A tryptophan on a strand of the Thoeris protein ThsB TIR-like domain-containing protein marks the site considered here, with a proline and a tyrosine in the preceding loop and an asparagine-rich helix nearby. The binder is a 64-residue minibinder that meets this surface with two helices and its N-terminal loop.

The target sequence is: MPKLRIYNLFISHSWRYSGEYNRLVNLLNNAPYFWWRNYSCPQHDPAVDPDSEVGRRTLTRELMNQIRPVHCVIVLSGLYVAYSYWIQKEIDIALSFGKPIIGVKPLGSERVPRMIQEVAREIVGWRTDSIISAIRRHSL

The starting binder sequence is: NGYAKTPREARARYDRKIAHATELLRAGLMTREEYEDIVANAGEKRAANLKYLRRQGFTDEEMQ

Predicted starting complex, target first:
């Protein structure tokens, strides 16, 4: 019997590509027989400088608090992942907590960064049933 | 944040989320506690979606 529960999810994404994030959230919000909580919402004060040492430590702590309670982490797996400090930090945190990682290829994307191929439990295309099934299969 | 673009669509979306859970509760496949959690979660998401729609200019009457 698949688990019938609310899934706590963290979606790792690039702020530069927020449209893909919004489309994924919309997809999950519409999925039948599927209920979830979004742990991806920023919890930090916008005044925190992400380029300062104090700011980086603060944001890292906030990410750890967001990821610690989730059942799995979803990574929008565009090629930009290879060049994003914060997405790579989020992946590192997920691995440190033993969180399963699911890669989701953005619509129209065929290539996945090698780092995602190395860490993801599964990588799926942009289809509701594929994404939901992977979440159910791998969530803690 | 994946919001429905009209109040009618937002209401229908979250009514469906609750209806799916109600179906499973009646079939004995979900506990009352699980059901209540899902209903609360759907309510929170619906409220967030309506807040977004208000920022987009929908009136309180249109939100009914």
């Amino acid at each position: 019997m698949p688990k019938l529960r609310i899934y706590n999810l963290f979606i790792s994404h690039s702020w530069r590509y927020s449209g893909e994030y919004n489309r994924l959230v919309n997809l999950l919000n519409n999925a039948p027989y599927f209920w979830w909580r979004n742990y991806s919402c920023p919890q930090h004060d916008p005044a925190v400088d992400p380029d300062s040492e104090v700011g980086r430590r603060t944001l890292t702590r906030e990410l750890m608090n967001q990821i610690r309670p989730v059942h799995c982490v979803i990574v929008l797996s565009g090629l930009y992942v290879a060049y994003s400090y914060w997405i790579q930090k989020e992946i590192d945190i997920a691995l440190s907590f033993g969180k399963p990682i699911i890669g989701v290829k953005p619509l129209g994307s065929e290539r996945v960064p090698r780092m995602i191929q190395e860490v993801a439990r599964e990588i799926v295309g942009w289809r509701t049933d594929s994404i939901i099934s992977a979440i159910r299969r791998h969530s803690l | 944040n994946g919001y429905a673009k009209t109040p009618r669509e937002a209401r229908a979306r979250y009514d469906r989320k609750i209806a799916h859970a109600t179906e499973l509760l009646r079939a004995g496949l979900m506990t009352r506690e699980e059901y209540e959690d899902i209903v609360a979660n759907a309510g929170e998401k619906r409220a967030a979606n309506l807040k977004y729609l208000r920022r987009q200019g929908f009136t309180d009457e249109e939100m009914q």

All structures, and all verdicts on whether binding rises, falls or holds, are computed rather than measured. Each candidate is compared with the parent sequence, meaning the best design up to that point.

For the A21L candidate, the predicted strength of binding shrinks sharply. In the parent sequence, A21 on the binder's first helix rests against the site's tryptophan, target W35. With leucine there, no reliable binding arrangement emerges, so the new contacts are unknown. A reasonable inference is that the space beside the ring fits a methyl group and little more.

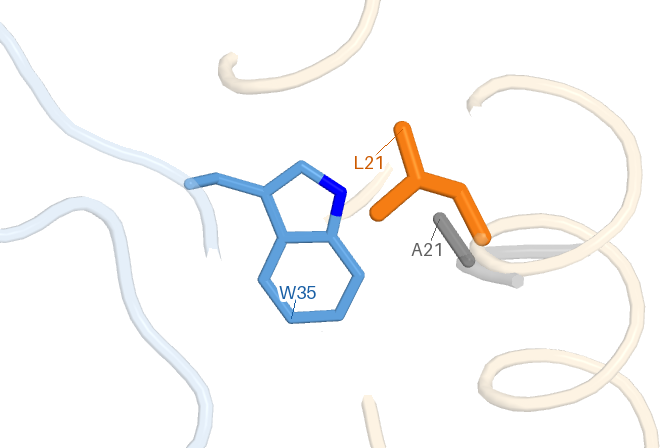
A21L is overlaid on the parent's pose beside target W35, with the old side chain gray, the new one orange and the target blue. In every panel, a dashed line is a polar contact in that particular model; the text goes by what most predictions agree on, which may be fewer bonds.

All told, the H20N candidate is predicted to bind the target more weakly. Binder H20, on the first helix, lies against target P32 and Y33 and hydrogen-bonds to the Y33 backbone. Asparagine keeps both interactions with Y33 but loses P32, probably because it is too short to cover this loop.

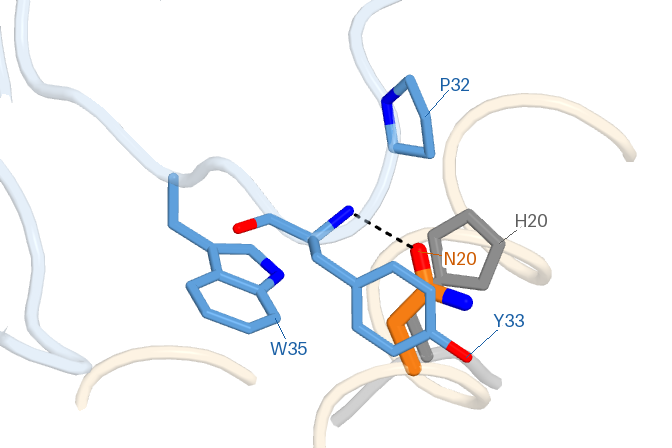
H20N is shown with target P32, Y33 and W35.

G2L and R13Q are evaluated together, and the result is a looser predicted binder than the parent sequence. In the N-terminal loop, leucine trades glycine's backbone hydrogen bond to target N29 for contact with target N22, V25 and N26. On the first helix, R13 hydrogen-bonds to target N26 and N30 and leans on N29, whereas the shorter glutamine only grazes N30. Binder R16 picks up a bond to N30, but binder K17 and N41 lose bonds to the target backbone. This candidate cannot divide the blame between its changes.

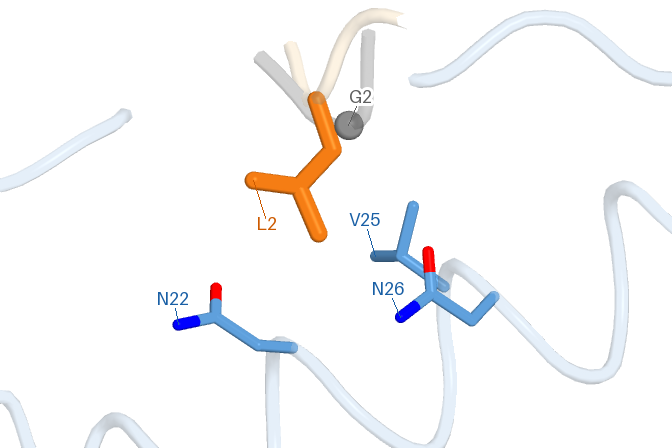
G2L is shown with target N22, V25 and N26, with the old binder overlaid on the new pose.

The predicted effect of I38F on binding, judged against the parent sequence, is a large reduction. Binder I38, on the second helix, nestles against target I6 and W35. The phenylalanine candidate cannot be placed on the target with confidence, which suggests that a rigid ring fits this spot poorly even though it is hydrophobic.

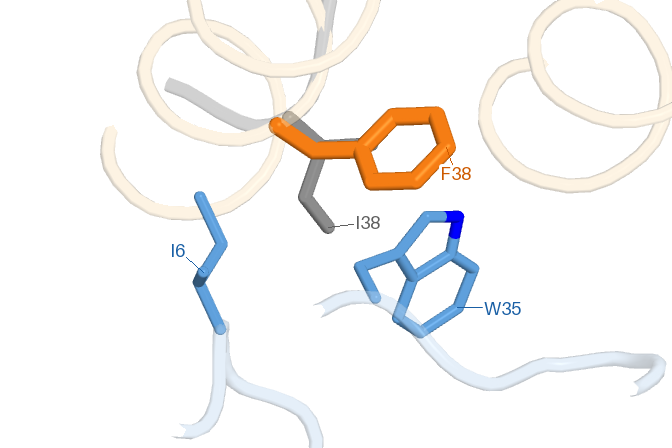
I38F is overlaid on the parent's pose beside target I6 and W35.

With A21V, the computed strength of binding drops steeply. Alanine's contact with target W35 again gives way to an uncertain complex. Valine is smaller than leucine, but it branches close to the backbone and is less comfortable in a helix, so even this modest enlargement seems too much.

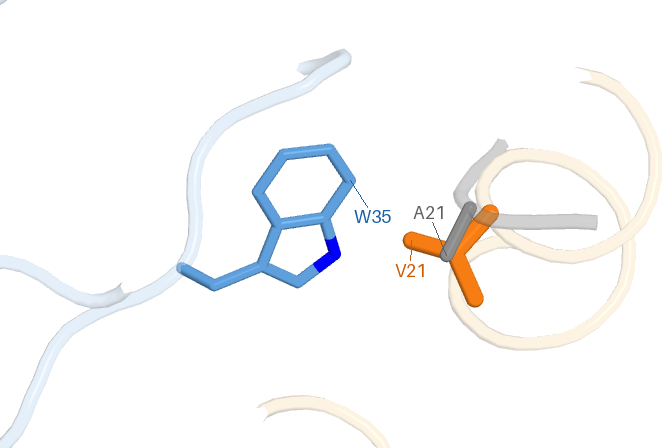
A21V is overlaid on the parent's pose beside target W35.

Overall, the G2T candidate is expected to bind much more weakly. Threonine touches target V25, but the backbone hydrogen bond to target N29 disappears. Binder R13 also loses its hold on target N29 and N30, and binder K17 its bond to the backbone of target L28. Glycine may permit a loop shape or a close approach that a side chain obstructs.

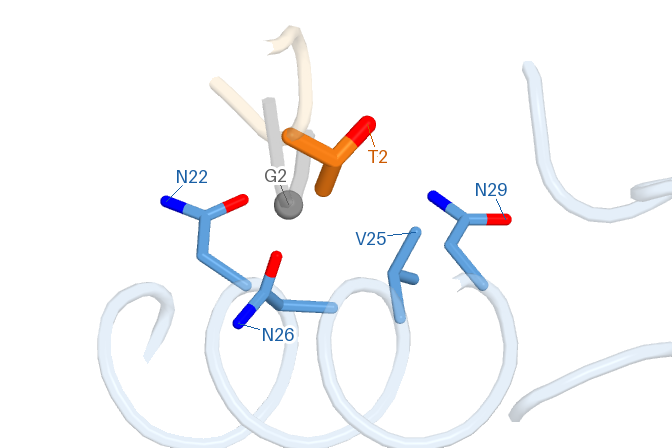
G2T is shown with target N22, V25, N26 and N29.

The change under evaluation is L29E, and it gives a tighter predicted binder than the parent sequence. Binder position 29 lies in the loop between the helices, and both leucine and glutamate merely brush target L4. The contacts do not explain the gain, although a polar side chain may suit a position so loosely engaged. L29E is carried forward.

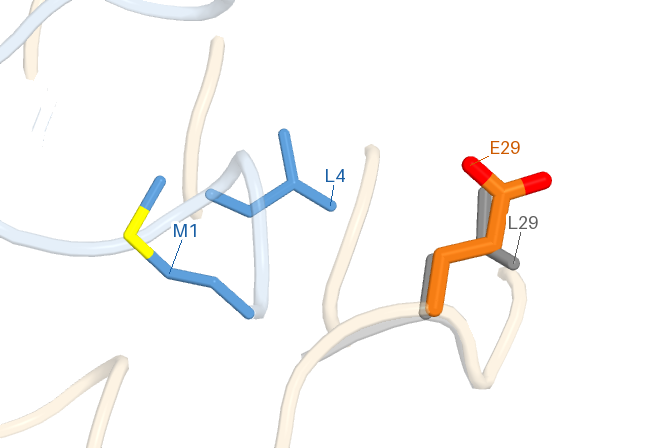
L29E is shown with target M1 and L4.

The joint effect of H20F and I38L on modelled binding is a large reduction. Binder F20 lies against target L4, Y33 and W35, but it loses P32 and has no polar group to bond with the Y33 backbone. Binder L38 keeps target I6 and W35, adding L4 and a backbone hydrogen bond to W35. Elsewhere, binder N41 and K45 gain contact with the target's strand, while binder K17 loses target L28 and N29. Extra packing apparently cannot replace the lost interactions, though neither change is tested alone.

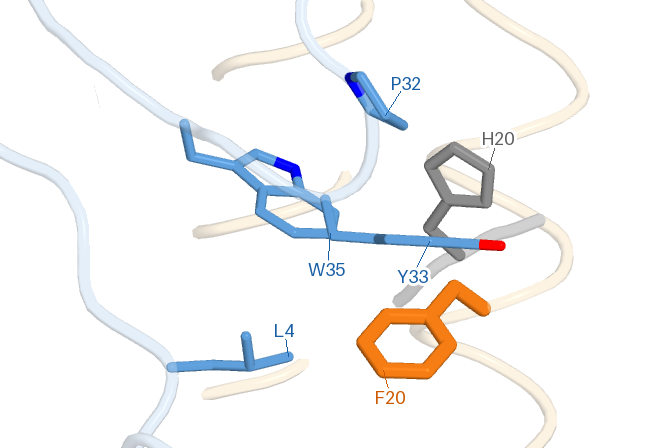
H20F is shown with target L4, P32, Y33 and W35.

For the G2S candidate, predicted binding weakens greatly. Serine touches target V25 and hydrogen-bonds to N26, but gives up glycine's backbone bond to N29. Binder N1 loses its bond to target N22, and binder R13 its bonds to target N26 and N30. Leucine, threonine and serine all forfeit the N29 bond, supporting the idea that this loop sits best with no side chain at position 2.

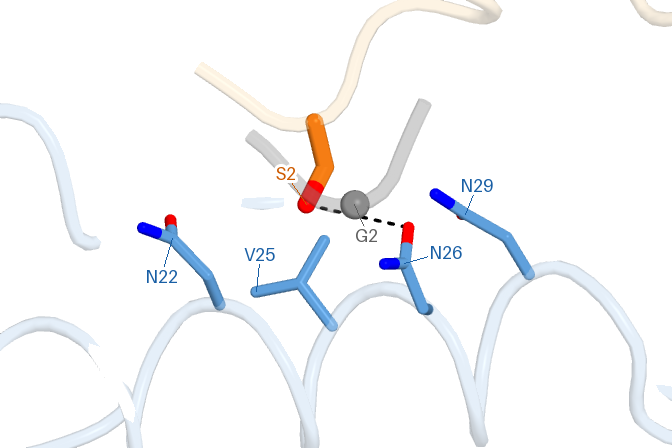
G2S is shown with target N22, V25, N26 and N29.

On balance, the N1E candidate is predicted to bind about as well as the parent sequence. The backbone hydrogen bond from the binder's first residue to target N22 gives way to glancing contacts with target Y21, N22, V25, N29, N38 and C41. That bond may be worth little at the end of a chain. The change is not kept.

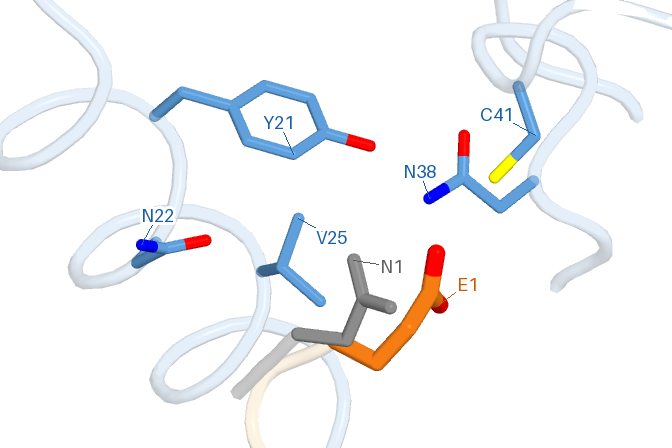
N1E is shown with target Y21, N22, V25, N38 and C41.

When E23L is evaluated, the result is a far looser predicted binder than the parent sequence. Binder E23, on the first helix, both rests against target Y33 and hydrogen-bonds to it. The leucine candidate yields no trustworthy complex to inspect. Leucine could offer packing but no side-chain hydrogen bond, so the polar interaction probably matters.

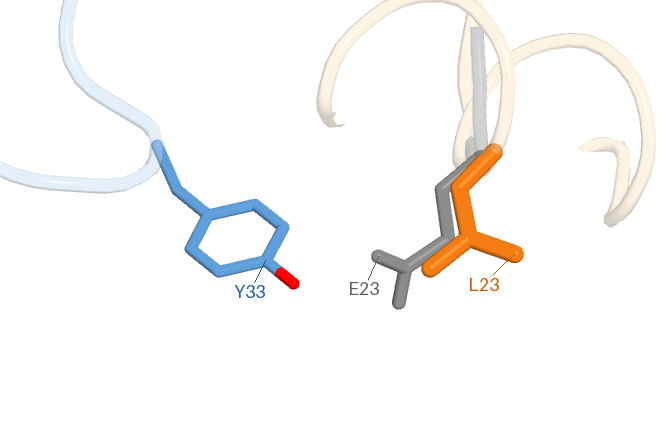
E23L is overlaid on the parent's pose beside target Y33.

The computed effect of H20Q on binding is roughly neutral. Like histidine, glutamine covers target P32 and Y33 and bonds to the Y33 backbone, so it seems to supply the reach that asparagine lacks. Binder L24 gains contact with target W35, and binder D37 meets target I6 and forms a salt bridge with target R37, while binder K17 loses some of its hold on the target's helix. The parent sequence retains histidine.

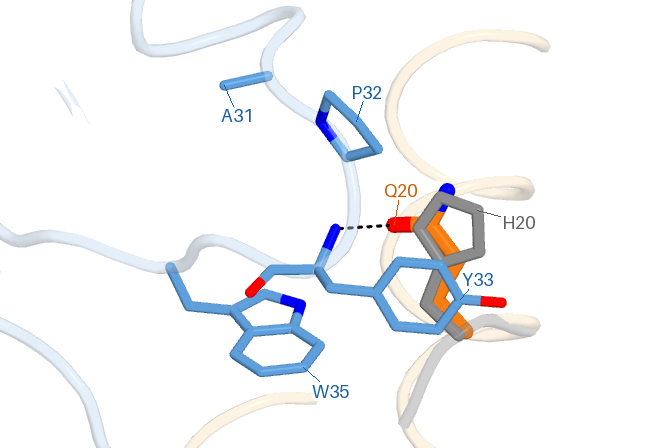
H20Q is shown with target A31, P32, Y33 and W35.

For the candidate combining D37E and K51R, both on the second helix, the predicted strength of binding grows. In the parent sequence, D37 only skims target I6. Glutamate, longer by a methylene group, settles against I6 and forms a salt bridge with target R37. Neither lysine nor arginine at binder position 51 makes lasting contact with the target. The contacts point toward D37E, but no candidate isolates it, and both changes are carried forward.

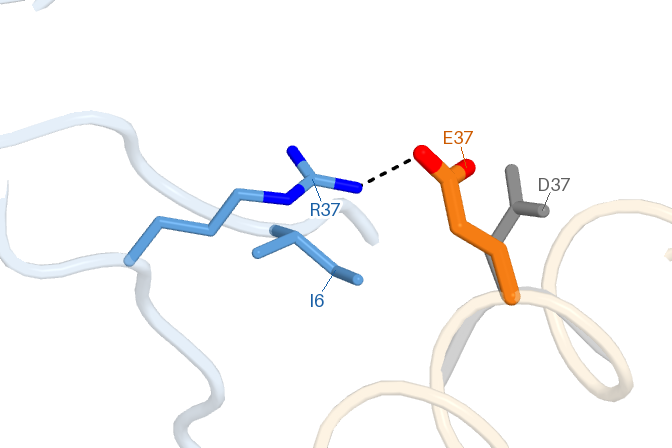
D37E is shown with target I6 and R37.

All told, the A42V candidate is expected to bind the target more strongly. Alanine at this second-helix position has no stable target contact, whereas valine just reaches target W35, and binder H20 now lies against that tryptophan too. The larger side chain may help complete the packing around the ring. A42V joins the parent sequence.

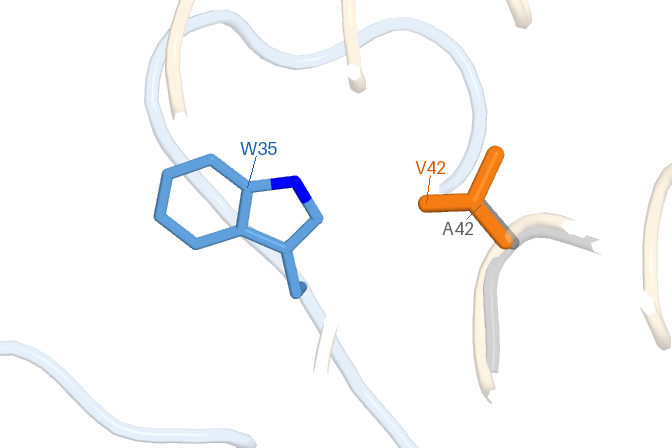
A42V is shown with target W35.

Evaluating H20I gives a much looser predicted binder than the parent sequence. Isoleucine preserves contact with target P32, Y33 and W35 but loses the hydrogen bond to the Y33 backbone. Binder A21 also parts from W35, and binder E23 from Y33. Taken with the other changes at position 20, this suggests that the side chain needs both a hydrogen-bonding group and enough reach to meet P32.

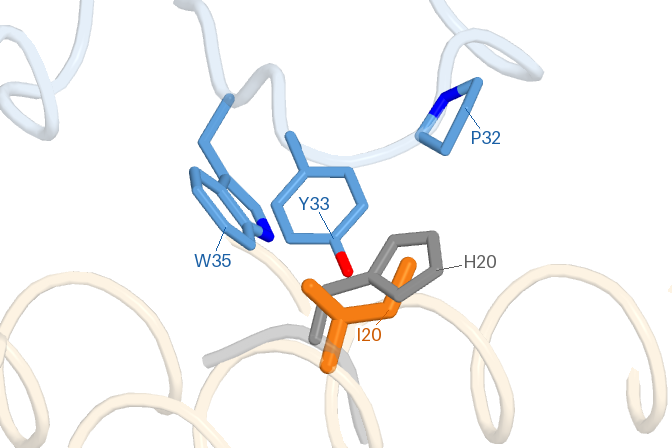
H20I is shown with target P32, Y33 and W35.

Judged against the parent sequence, the predicted effect of E29Q on binding is about neutral. Glutamate's faint contact with target L4 is replaced by a backbone hydrogen bond to target R5. Since glutamine does about as well, negative charge seems unnecessary at this loop position. Glutamate stays.

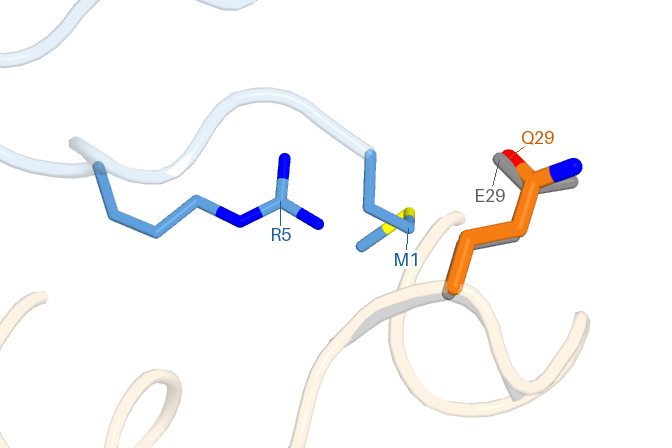
E29Q is shown with target M1 and R5.

The best design overall carries L29E, D37E, A42V and K51R. It is predicted to bind far more strongly than the starting binder, and its interface is modelled with confidence.

Its sequence is: NGYAKTPREARARYDRKIAHATELLRAGEMTREEYEEIVANVGEKRAANLRYLRRQGFTDEEMQ

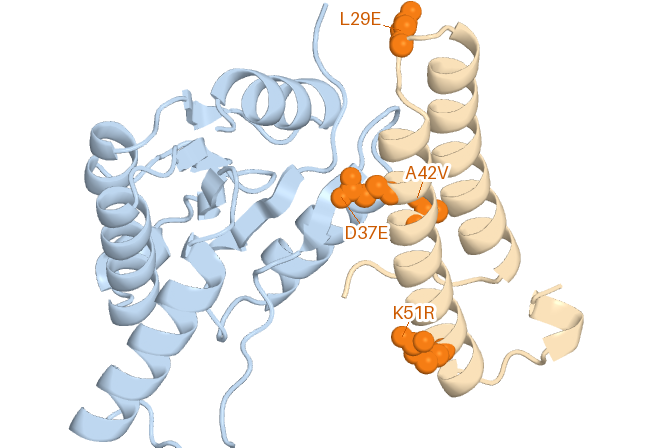
The whole final complex is shown with the target pale blue, the binder pale orange, and the side chains changed by L29E, D37E, A42V and K51R as orange spheres.

The predictions favor a binder that fits closely around target W35, using binder K17, H20, A21, M30 and I38. Size appears critical here: alanine is preferred at position 21 and isoleucine at 38, while 42 benefits from valine. Against the target's P32 and Y33 loop, they favor side chains that both pack and hydrogen-bond, namely histidine or glutamine at binder position 20 and glutamate at 23. Along the target's helix, they favor glycine at binder position 2, with R13 bonding to the asparagines. Binder K17, N41 and K45 bond to the target backbone and L24 covers target L4 and Y33, although these positions are not varied.

At the edge, the predictions favor glutamate or glutamine at binder position 29, and E37 together with R51, though the E37 salt bridge is not among the final model's main contacts. They disfavor extra bulk at position 21, an aromatic ring at 38, a side chain at 2, and purely hydrophobic replacements at 20 or 23.